Nanobody replacements at the strand edge of a DUF3806 protein

A glycine in a β-strand marks this site on the DUF3806 domain-containing protein from Dermacoccaceae, offering bare backbone beside hydrophobic side chains and several aspartates. The binder is a nanobody. Every structure and binding change described here is a computational prediction, not an observation.

Target: MSDNDIRIQPLDRAAHRALTGWIADAERAGIDIDDASSMEKAYEDYFTSVQETPAAERTDPTQVLTMIGIAMGEHVQRRTEVSWRVATDADGPDLALVGADETGVFFPVDPVADNWNAGQRGWLAEFTEQVVASLGAPPA

Starting nanobody: DVQLQESGGGLVQAGGSLRLSCAASGSIITFFIVGWWRQAPGKEREFVARIYFSTAVTLADSVKGRFTISIDSAENTLALQMNRLKPEDTAVYYCFAYRRRDYWGQGTQVTVSS

Computed backbone of the complex, before any changes:
Amino acid sequence: MSDNDIRIQPLDRAAHRALTGWIADAERAGIDIDDASSMEKAYEDYFTSVQETPAAERTDPTQVLTMIGIAMGEHVQRRTEVSWRVATDADGPDLALVGADETGVFFPVDPVADNWNAGQRGWLAEFTEQVVASLGAPPA
Amino acid sequence: DVQLQESGGGLVQAGGSLRLSCAASGSIITFFIVGWWRQAPGKEREFVARIYFSTAVTLADSVKGRFTISIDSAENTLALQMNRLKPEDTAVYYCFAYRRRDYWGQGTQVTVSS
Repeated sequence: MSDNDIRIQPLDRAAHRALTGWIADAERAGIDIDDASSMEKAYEDYFTSVQETPAAERTDPTQVLTMIGIAMGEHVQRRTEVSWRVATDADGPDLALVGADETGVFFPVDPVADNWNAGQRGWLAEFTEQVVASLGAPPA
Repeated sequence: DVQLQESGGGLVQAGGSLRLSCAASGSIITFFIVGWWRQAPGKEREFVARIYFSTAVTLADSVKGRFTISIDSAENTLALQMNRLKPEDTAVYYCFAYRRRDYWGQGTQVTVSS
């Protein structure tokens, strides 16, 4: 598979369980998935808690960032016509949102991880609402 | 690694038109975002137009009604049709694509003279 190829497949049972599990984790963490500001607050609170932790004591953020990314993706899915799929590229399979006719592949964890690694705050709610508004969704 | 190459820039008089094209080495319709940004001398790069999920178009307010963005899936290109050009549209125009990471073209100069 070349680096530019991507394969899109329906969710199998394992992927559906994983998706449902992440959504449940987000809700247990107090995230209101229907509210982009709630997801941003969760990201911002986690960012602050890590900054207040000595660098040597910080743990791998992957689980929390994945949870937040999936919650953001679920928000977009609930308000638009995009669909969850498994998308596989050179980096392997991941949960992704795709547009009609399987066009436009969005990995919702990626912008969360990228912005986290860049130390960026204040972006998540605005980004989420831009995507939703561009797809013609009614206000929440 | 995705490569983006712009073409179609040049010098044009105010009120004129130009069509920019961006060739991509990867399948453009699979990118979450494709679009155009521009940078005028002494300014930061600014958003012009983008497409989410190959279908959902957003234009900057300053270009609405004048610019049109589109994908040609058969040619695997992204286009920006620029009409009623103004001197303030003068900038280097960059093709942009996002899937997992940002990809930027090298830029093409657009100069609009009075």

Numbering is sequential along each chain, not by an antibody scheme. Initially, the nanobody's CDR1 pairs backbone to backbone with target Gly104 and Val105, CDR2 lies against strand and helix residues, and CDR3 reaches the aspartates. Each step modifies the working design, the best so far. Replaced residues are always the nanobody's, and the residues they touch are the target's.

1. F32I+F53K+Y98W alters three aromatics. Phe32 rests on target Phe106, Phe127 and Val131; Phe53 fills a pocket of Val82, Leu97, Val98, Gly99, Gly104, Phe106 and Leu135; Tyr98 grazes Asp110, Pro111 and Asp114. The variant is predicted to bind much more weakly, with no reliable pose. Burying lysine's charge is a plausible cause, though the other replacements may contribute.

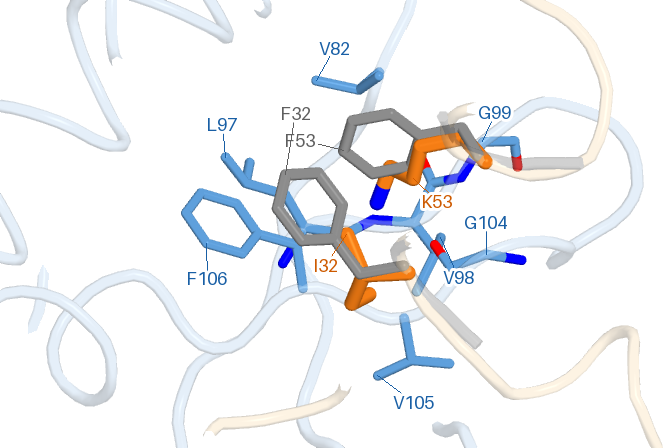
F53K and F32I laid onto the earlier pose near target Leu97, Gly104 and Phe106, with old side chains gray, new ones orange and target residues blue. In every panel, a dashed line is a polar contact in that particular model; the text goes by what most predictions agree on, which may be fewer bonds.

2. G26T+F53M+R99H changes the pocket residue, a glycine that brushes target Asn4, and an arginine that touches Ile6 and hydrogen-bonds to the Asn4 backbone. Predicted affinity falls. Thr26 meets Asn4, but His99 keeps only Ile6. Met53 gains a backbone hydrogen bond to Thr103 while losing Gly99 and Phe106, so it may fill the pocket less well than a ring. Hydrogen bonds to target Gln130 and Ser134 also disappear.

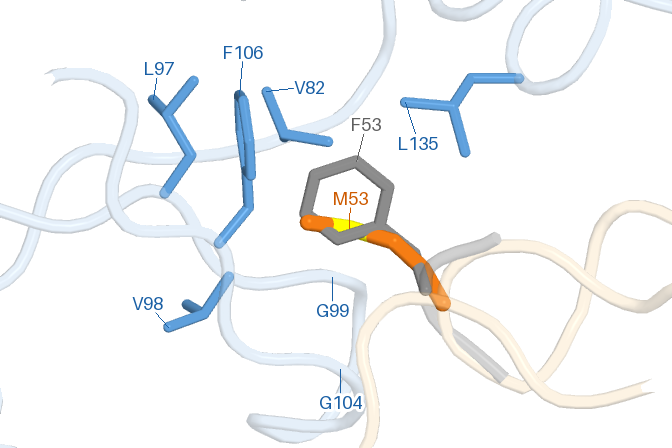
F53M among target Val82, Leu97, Phe106 and Leu135.

3. T30S removes a methyl group from a CDR1 residue that touches target Ile6 and pairs with the Val105 backbone. It is predicted to be advantageous and enters the working design. Ser30 keeps the pairing but loses Ile6, while nanobody Ser54 gains a hydrogen bond to target Thr103. The loops may settle differently, but the contacts offer no clear explanation.

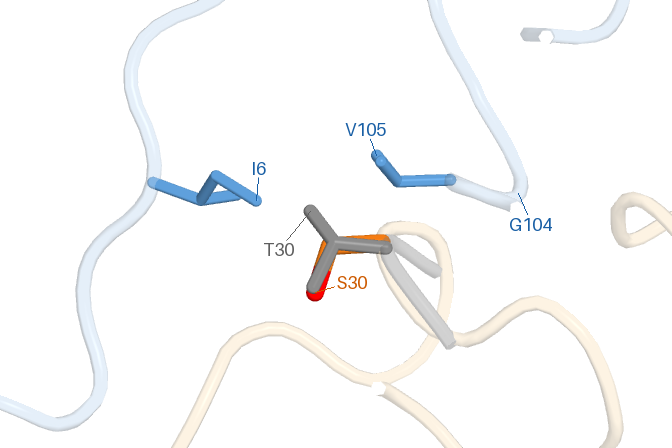
T30S beside target Ile6, Gly104 and Val105.

4. F53L+A56V+R100K involves the pocket residue, an alanine against target Ser134 and Leu135, and an arginine that lies on Phe107 and forms salt bridges with Asp89, Asp94 and Asp110. Predicted affinity falls sharply, and the model cannot place the nanobody with confidence. Lysine preserves the charge but probably cannot span three carboxylates as guanidinium does; smaller pocket coverage or crowding by valine could also matter.

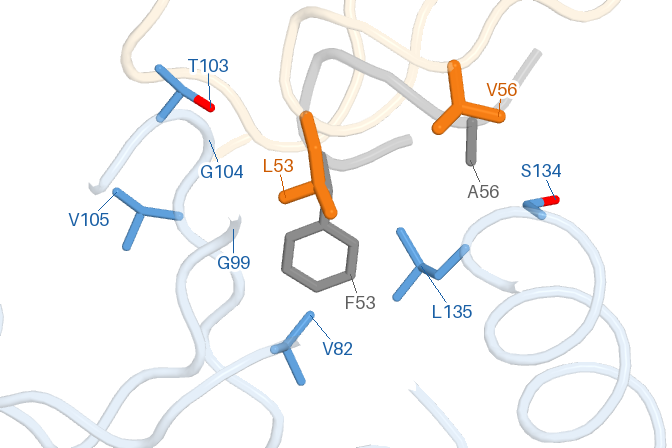
F53L and A56V near target Val82, Ser134 and Leu135.

5. I33E+V57T+R99V replaces two residues without steady target contacts, plus the arginine at target Asn4 and Ile6. This variant is predicted to bind much more tightly and becomes the working design. Glu33 and Thr57 still make no steady contact, and Val99 only skims Ile6. Nanobody Tyr98 gains a hydrogen bond to target Asp114, while nanobody Val2 loses one to Asn4. These changes hardly explain so large a gain, and no single replacement can be credited.

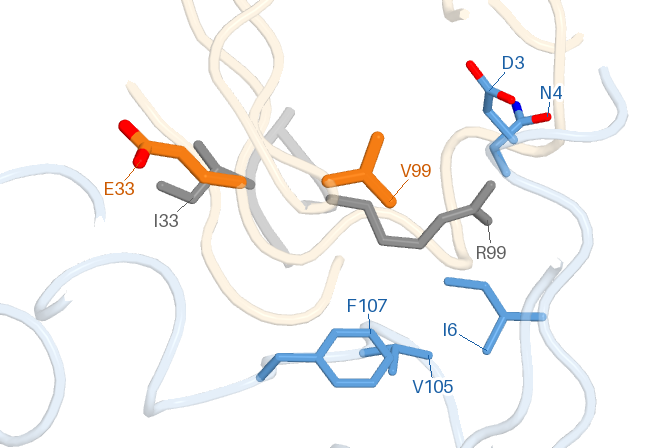
R99V and I33E, with target Asn4, Ile6 and Phe107.

6. S27D+F53L+Y98R changes a serine with no steady partner, the pocket phenylalanine, and the tyrosine now against target Asp110 and Asp114. The combination is predicted to be severely damaging, leaving no trustworthy pose. Leu53 is shared with step 4, which suggests, without isolating the cause, that hydrophobicity alone does not satisfy the pocket.

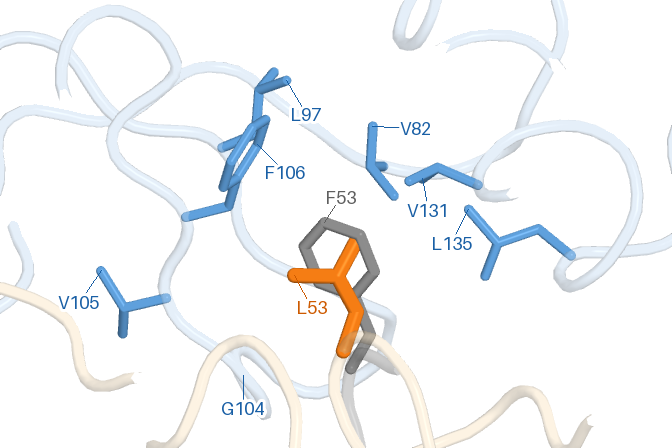
F53L laid onto the earlier pose among target Val82, Leu97 and Phe106.

7. I29K+S30A+S54A replaces the residues paired with target Gly104 and Val105, and the serine hydrogen-bonded to Thr103, which Ile29 also touches. Predicted affinity is essentially unchanged, so the working design stays. Both backbone pairings survive, and Lys29 and Ala54 lie against Thr103, although nanobody Tyr98 loses its bond to target Asp114. Main-chain pairing probably explains why such different side chains serve.

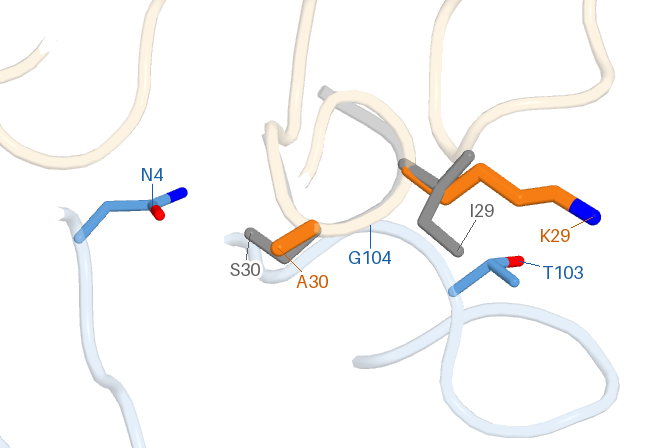
I29K and S30A beside target Asn4, Thr103 and Gly104.

8. G26I+F31L+Y52H alters light contacts with target Asn4 (from Gly26) and with Gly104 and Val105 (from Phe31). Tyr52, in turn, covers Gln130, Val131 and Ser134 and hydrogen-bonds to Gln130. The design is predicted to bind far more weakly. Ile26 reaches Asn4 and Leu31 remains peripheral, but His52 makes only a hydrogen bond to Ser134. Lost coverage of the target helix is the likeliest cause.

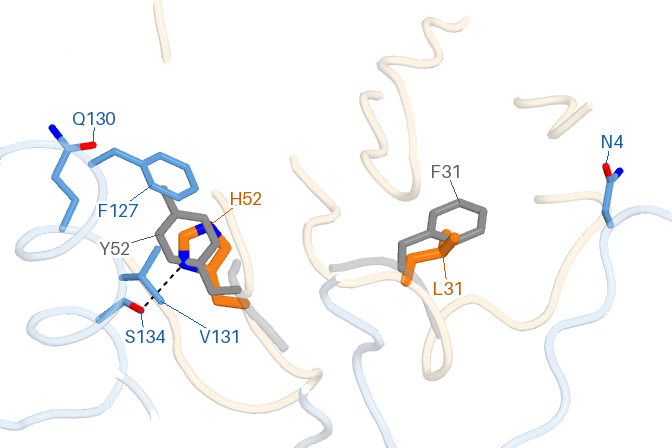
Y52H and F31L, with target Asn4, Gln130, Val131 and Ser134.

9. V34L enlarges a CDR1 residue with no steady target contact. It is predicted to be tolerated, but is not kept. Leu34 likewise stays clear of the target. Elsewhere nanobody Val99 gains target Phe107 while contacts with Ser134, Thr103 and Asp114 lapse, apparently at little net cost.

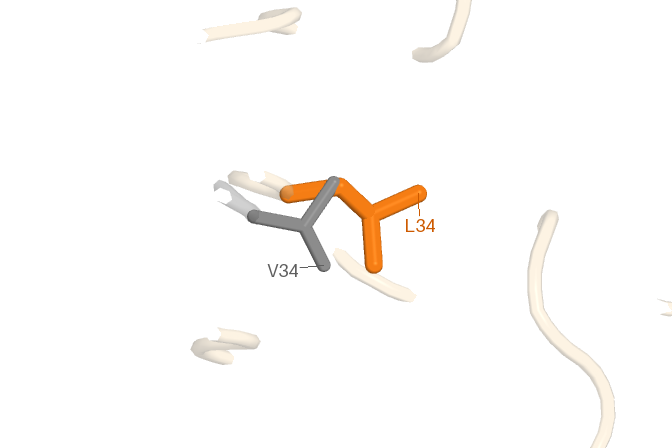
V34L, with no target residue close enough to be drawn.

10. F53Q+S54N+R101H changes the pocket residue, its neighbor bonded to target Thr103, and an arginine without a steady partner. Predicted affinity drops steeply, and no dependable pose emerges. Glutamine's polar amide would be a poor match for the pocket's hydrocarbon lining, though it is not tested alone.

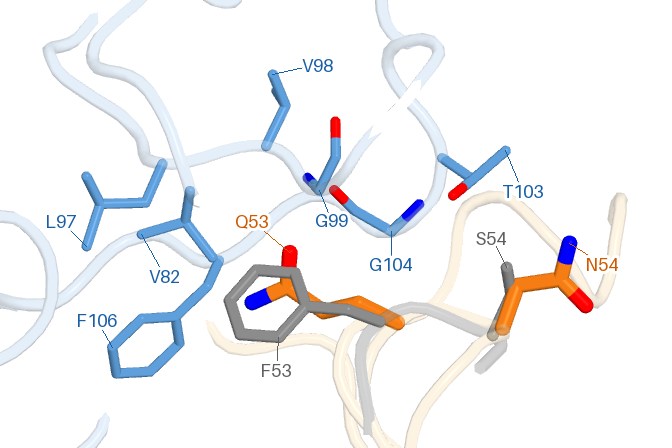
F53Q and S54N laid onto the earlier pose near target Leu97, Thr103 and Phe106.

11. S30D puts a charge on the residue paired with target Val105. Predicted affinity holds level, and serine stays in the working design. Asp30 preserves the backbone hydrogen bond, again suggesting that the main chain does most of the work here.

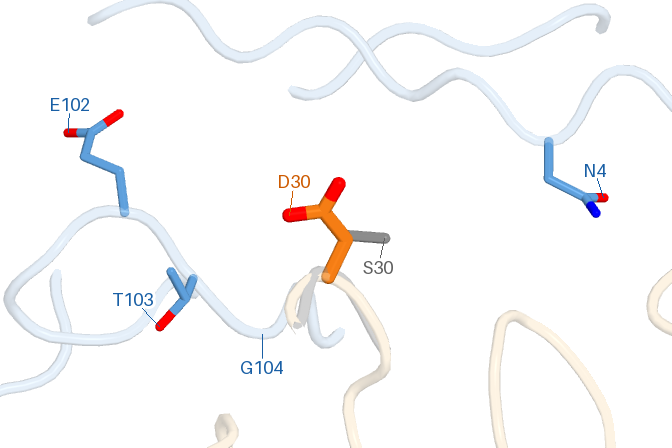
S30D near target Asn4, Glu102 and Gly104.

12. S30T+S54G+V99T restores threonine opposite target Val105, removes the hydroxyl bonded to Thr103, and changes the valine skimming Ile6. The result is predicted to bind more tightly and is carried forward. Thr30 touches Asn4 and Ile6, Gly54 barely reaches Thr103, and Thr99 hydrogen-bonds to the Val105 backbone. Nanobody Ser27 and Phe31 also engage target Asn4, and Arg101 forms a salt bridge with target Asp3, while contacts with Ser134 and Asp114 are lost. The extra strand bond and better hold on the target's N-terminus may explain the gain. Given step 3, the preference at position 30 may depend on its surroundings.

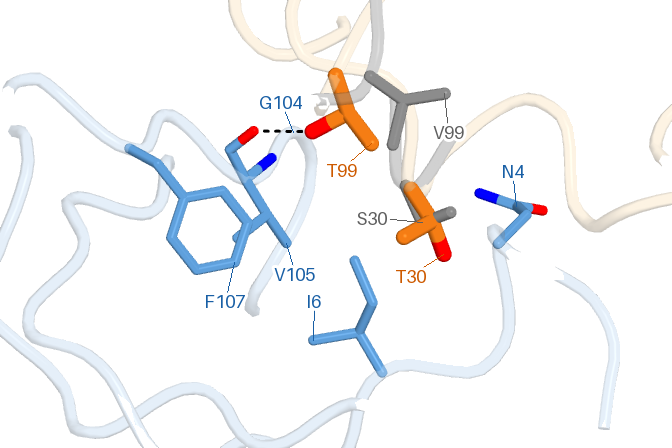
S30T and V99T beside target Asn4, Ile6 and Val105.

13. Y52R+F53I+G54T rewrites three consecutive CDR2 residues, which meet target Gln130 and Val131, the pocket, and Thr103, respectively. It is predicted to be highly damaging, and the pose becomes uncertain. Removing both rings probably strips away much of the loop's hydrophobic fit.

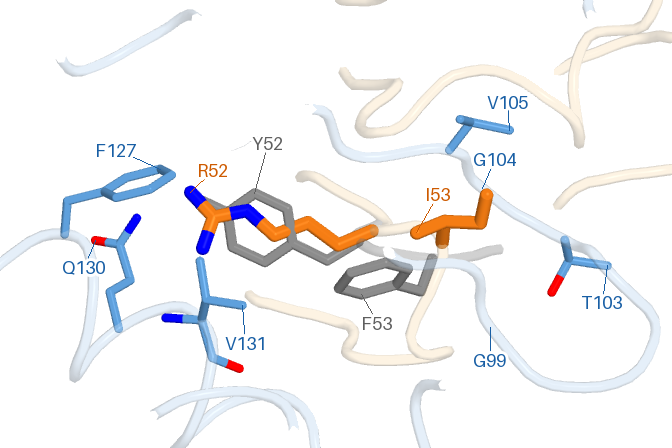
F53I and Y52R laid onto the earlier pose near target Gly104, Gln130 and Val131.

14. F31D+F53H+R100L changes the ring on target Asn4, the pocket ring, and the arginine among the three aspartates. Much weaker binding is predicted, without a credible pose. Histidine is smaller and more polar than phenylalanine, and leucine cannot form salt bridges; either could account for the loss.

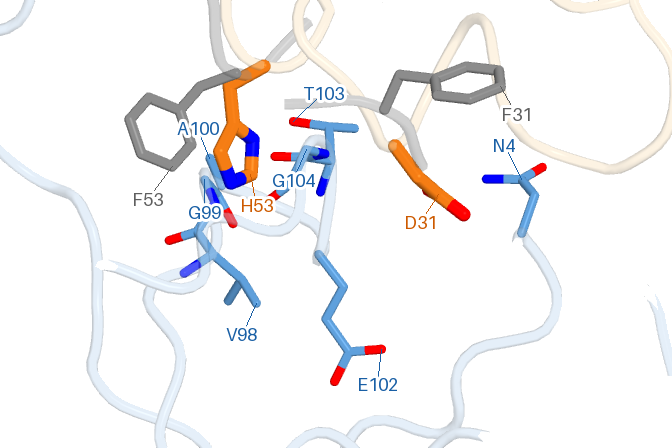
F53H and F31D laid onto the earlier pose near target Asn4, Gly99 and Gly104.

15. Y52G+G54A+T99R replaces the tyrosine on target Gln130 and Val131, the glycine near Thr103, and the threonine bonded to Val105. Predicted affinity falls a long way. Gly52 makes no steady contact, Ala54 touches Leu135, and Arg99 returns to Asn4 and Ile6, giving up the Val105 bond. Phe53 is intact, so the uncovered helix, as in step 8, and the return of arginine are both plausible causes.

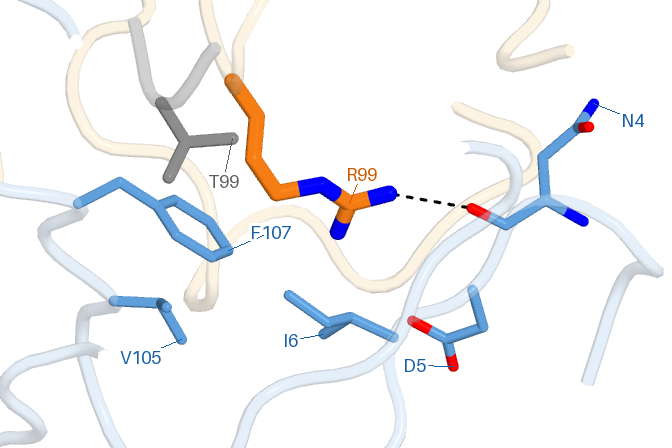
T99R beside target Asn4, Ile6 and Val105.

16. T30L+F53L+R100H alters the threonine at target Asn4, Ile6 and Val105, the pocket residue, and the salt-bridging arginine. The variant is predicted to bind far more weakly, and its placement is unreliable. Leu53 again accompanies a large loss, but a short, mostly neutral histidine is also unlikely to satisfy the aspartates.

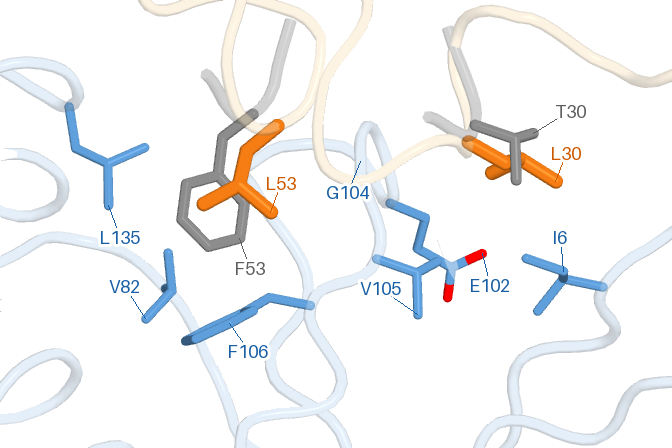
F53L and T30L laid onto the earlier pose near target Ile6, Val82 and Phe106.

17. T55Y enlarges a CDR2 residue that just reaches target Leu135. It is predicted to be tolerated without benefit and is not adopted. Tyr55 rests on Leu135, and nanobody Tyr52 regains target Ser134, suggesting that added contact at this rim is worth little.

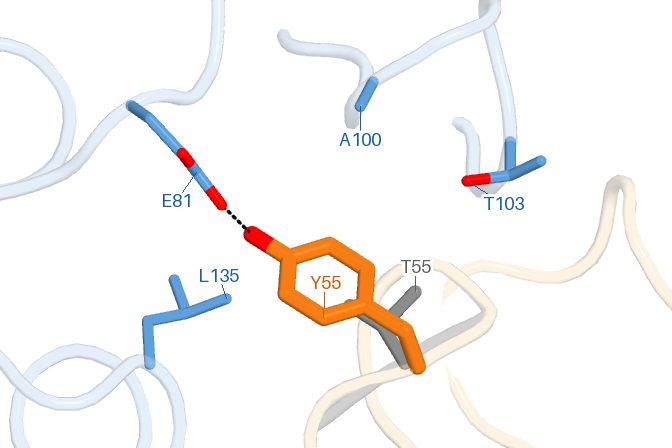
T55Y near target Glu81, Ala100 and Leu135.

The best design comes from step 12 and differs from the start by I33E+S54G+V57T+R99T. It has a confidently modelled interface and is predicted to bind much more tightly than the starting nanobody.

Final nanobody: DVQLQESGGGLVQAGGSLRLSCAASGSIITFFEVGWWRQAPGKEREFVARIYFGTATTLADSVKGRFTISIDSAENTLALQMNRLKPEDTAVYYCFAYTRRDYWGQGTQVTVSS

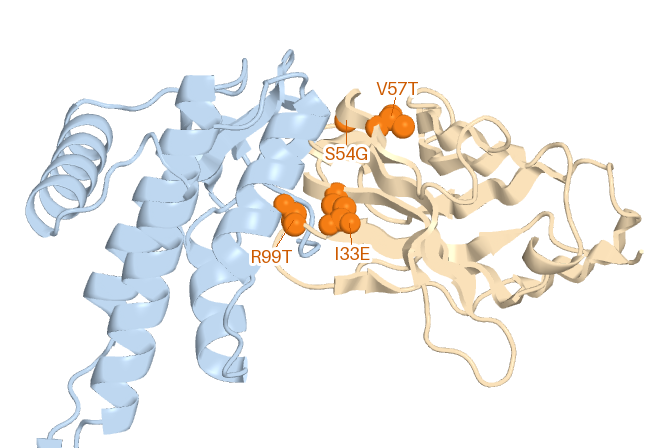
The final complex, with the target pale blue, the binder pale orange and side chains that differ from the start as orange spheres.

For this target, the predictions favor a binder with Phe53 in the hydrophobic pocket, Tyr52 over target Gln130 and Val131, and Arg100 among target Asp89, Asp94 and Asp110. Every variant altering one of these fares worse, although each carries other replacements too. Binder Phe32 adds an aromatic contact with target Phe106, Phe127 and Val131, but is less thoroughly tested. Binder positions 29 and 30 need to pair with the backbone of target Gly104 and Val105, and accept varied side chains. At binder position 99 the favored designs carry a small branched residue, with threonine adding a bond to target Val105, while positions 34 and 55 accept extra bulk without gain. The changes to avoid are charged, polar or aliphatic substitutes for Phe53, loss of the Tyr52 ring, and shortening or neutralizing Arg100.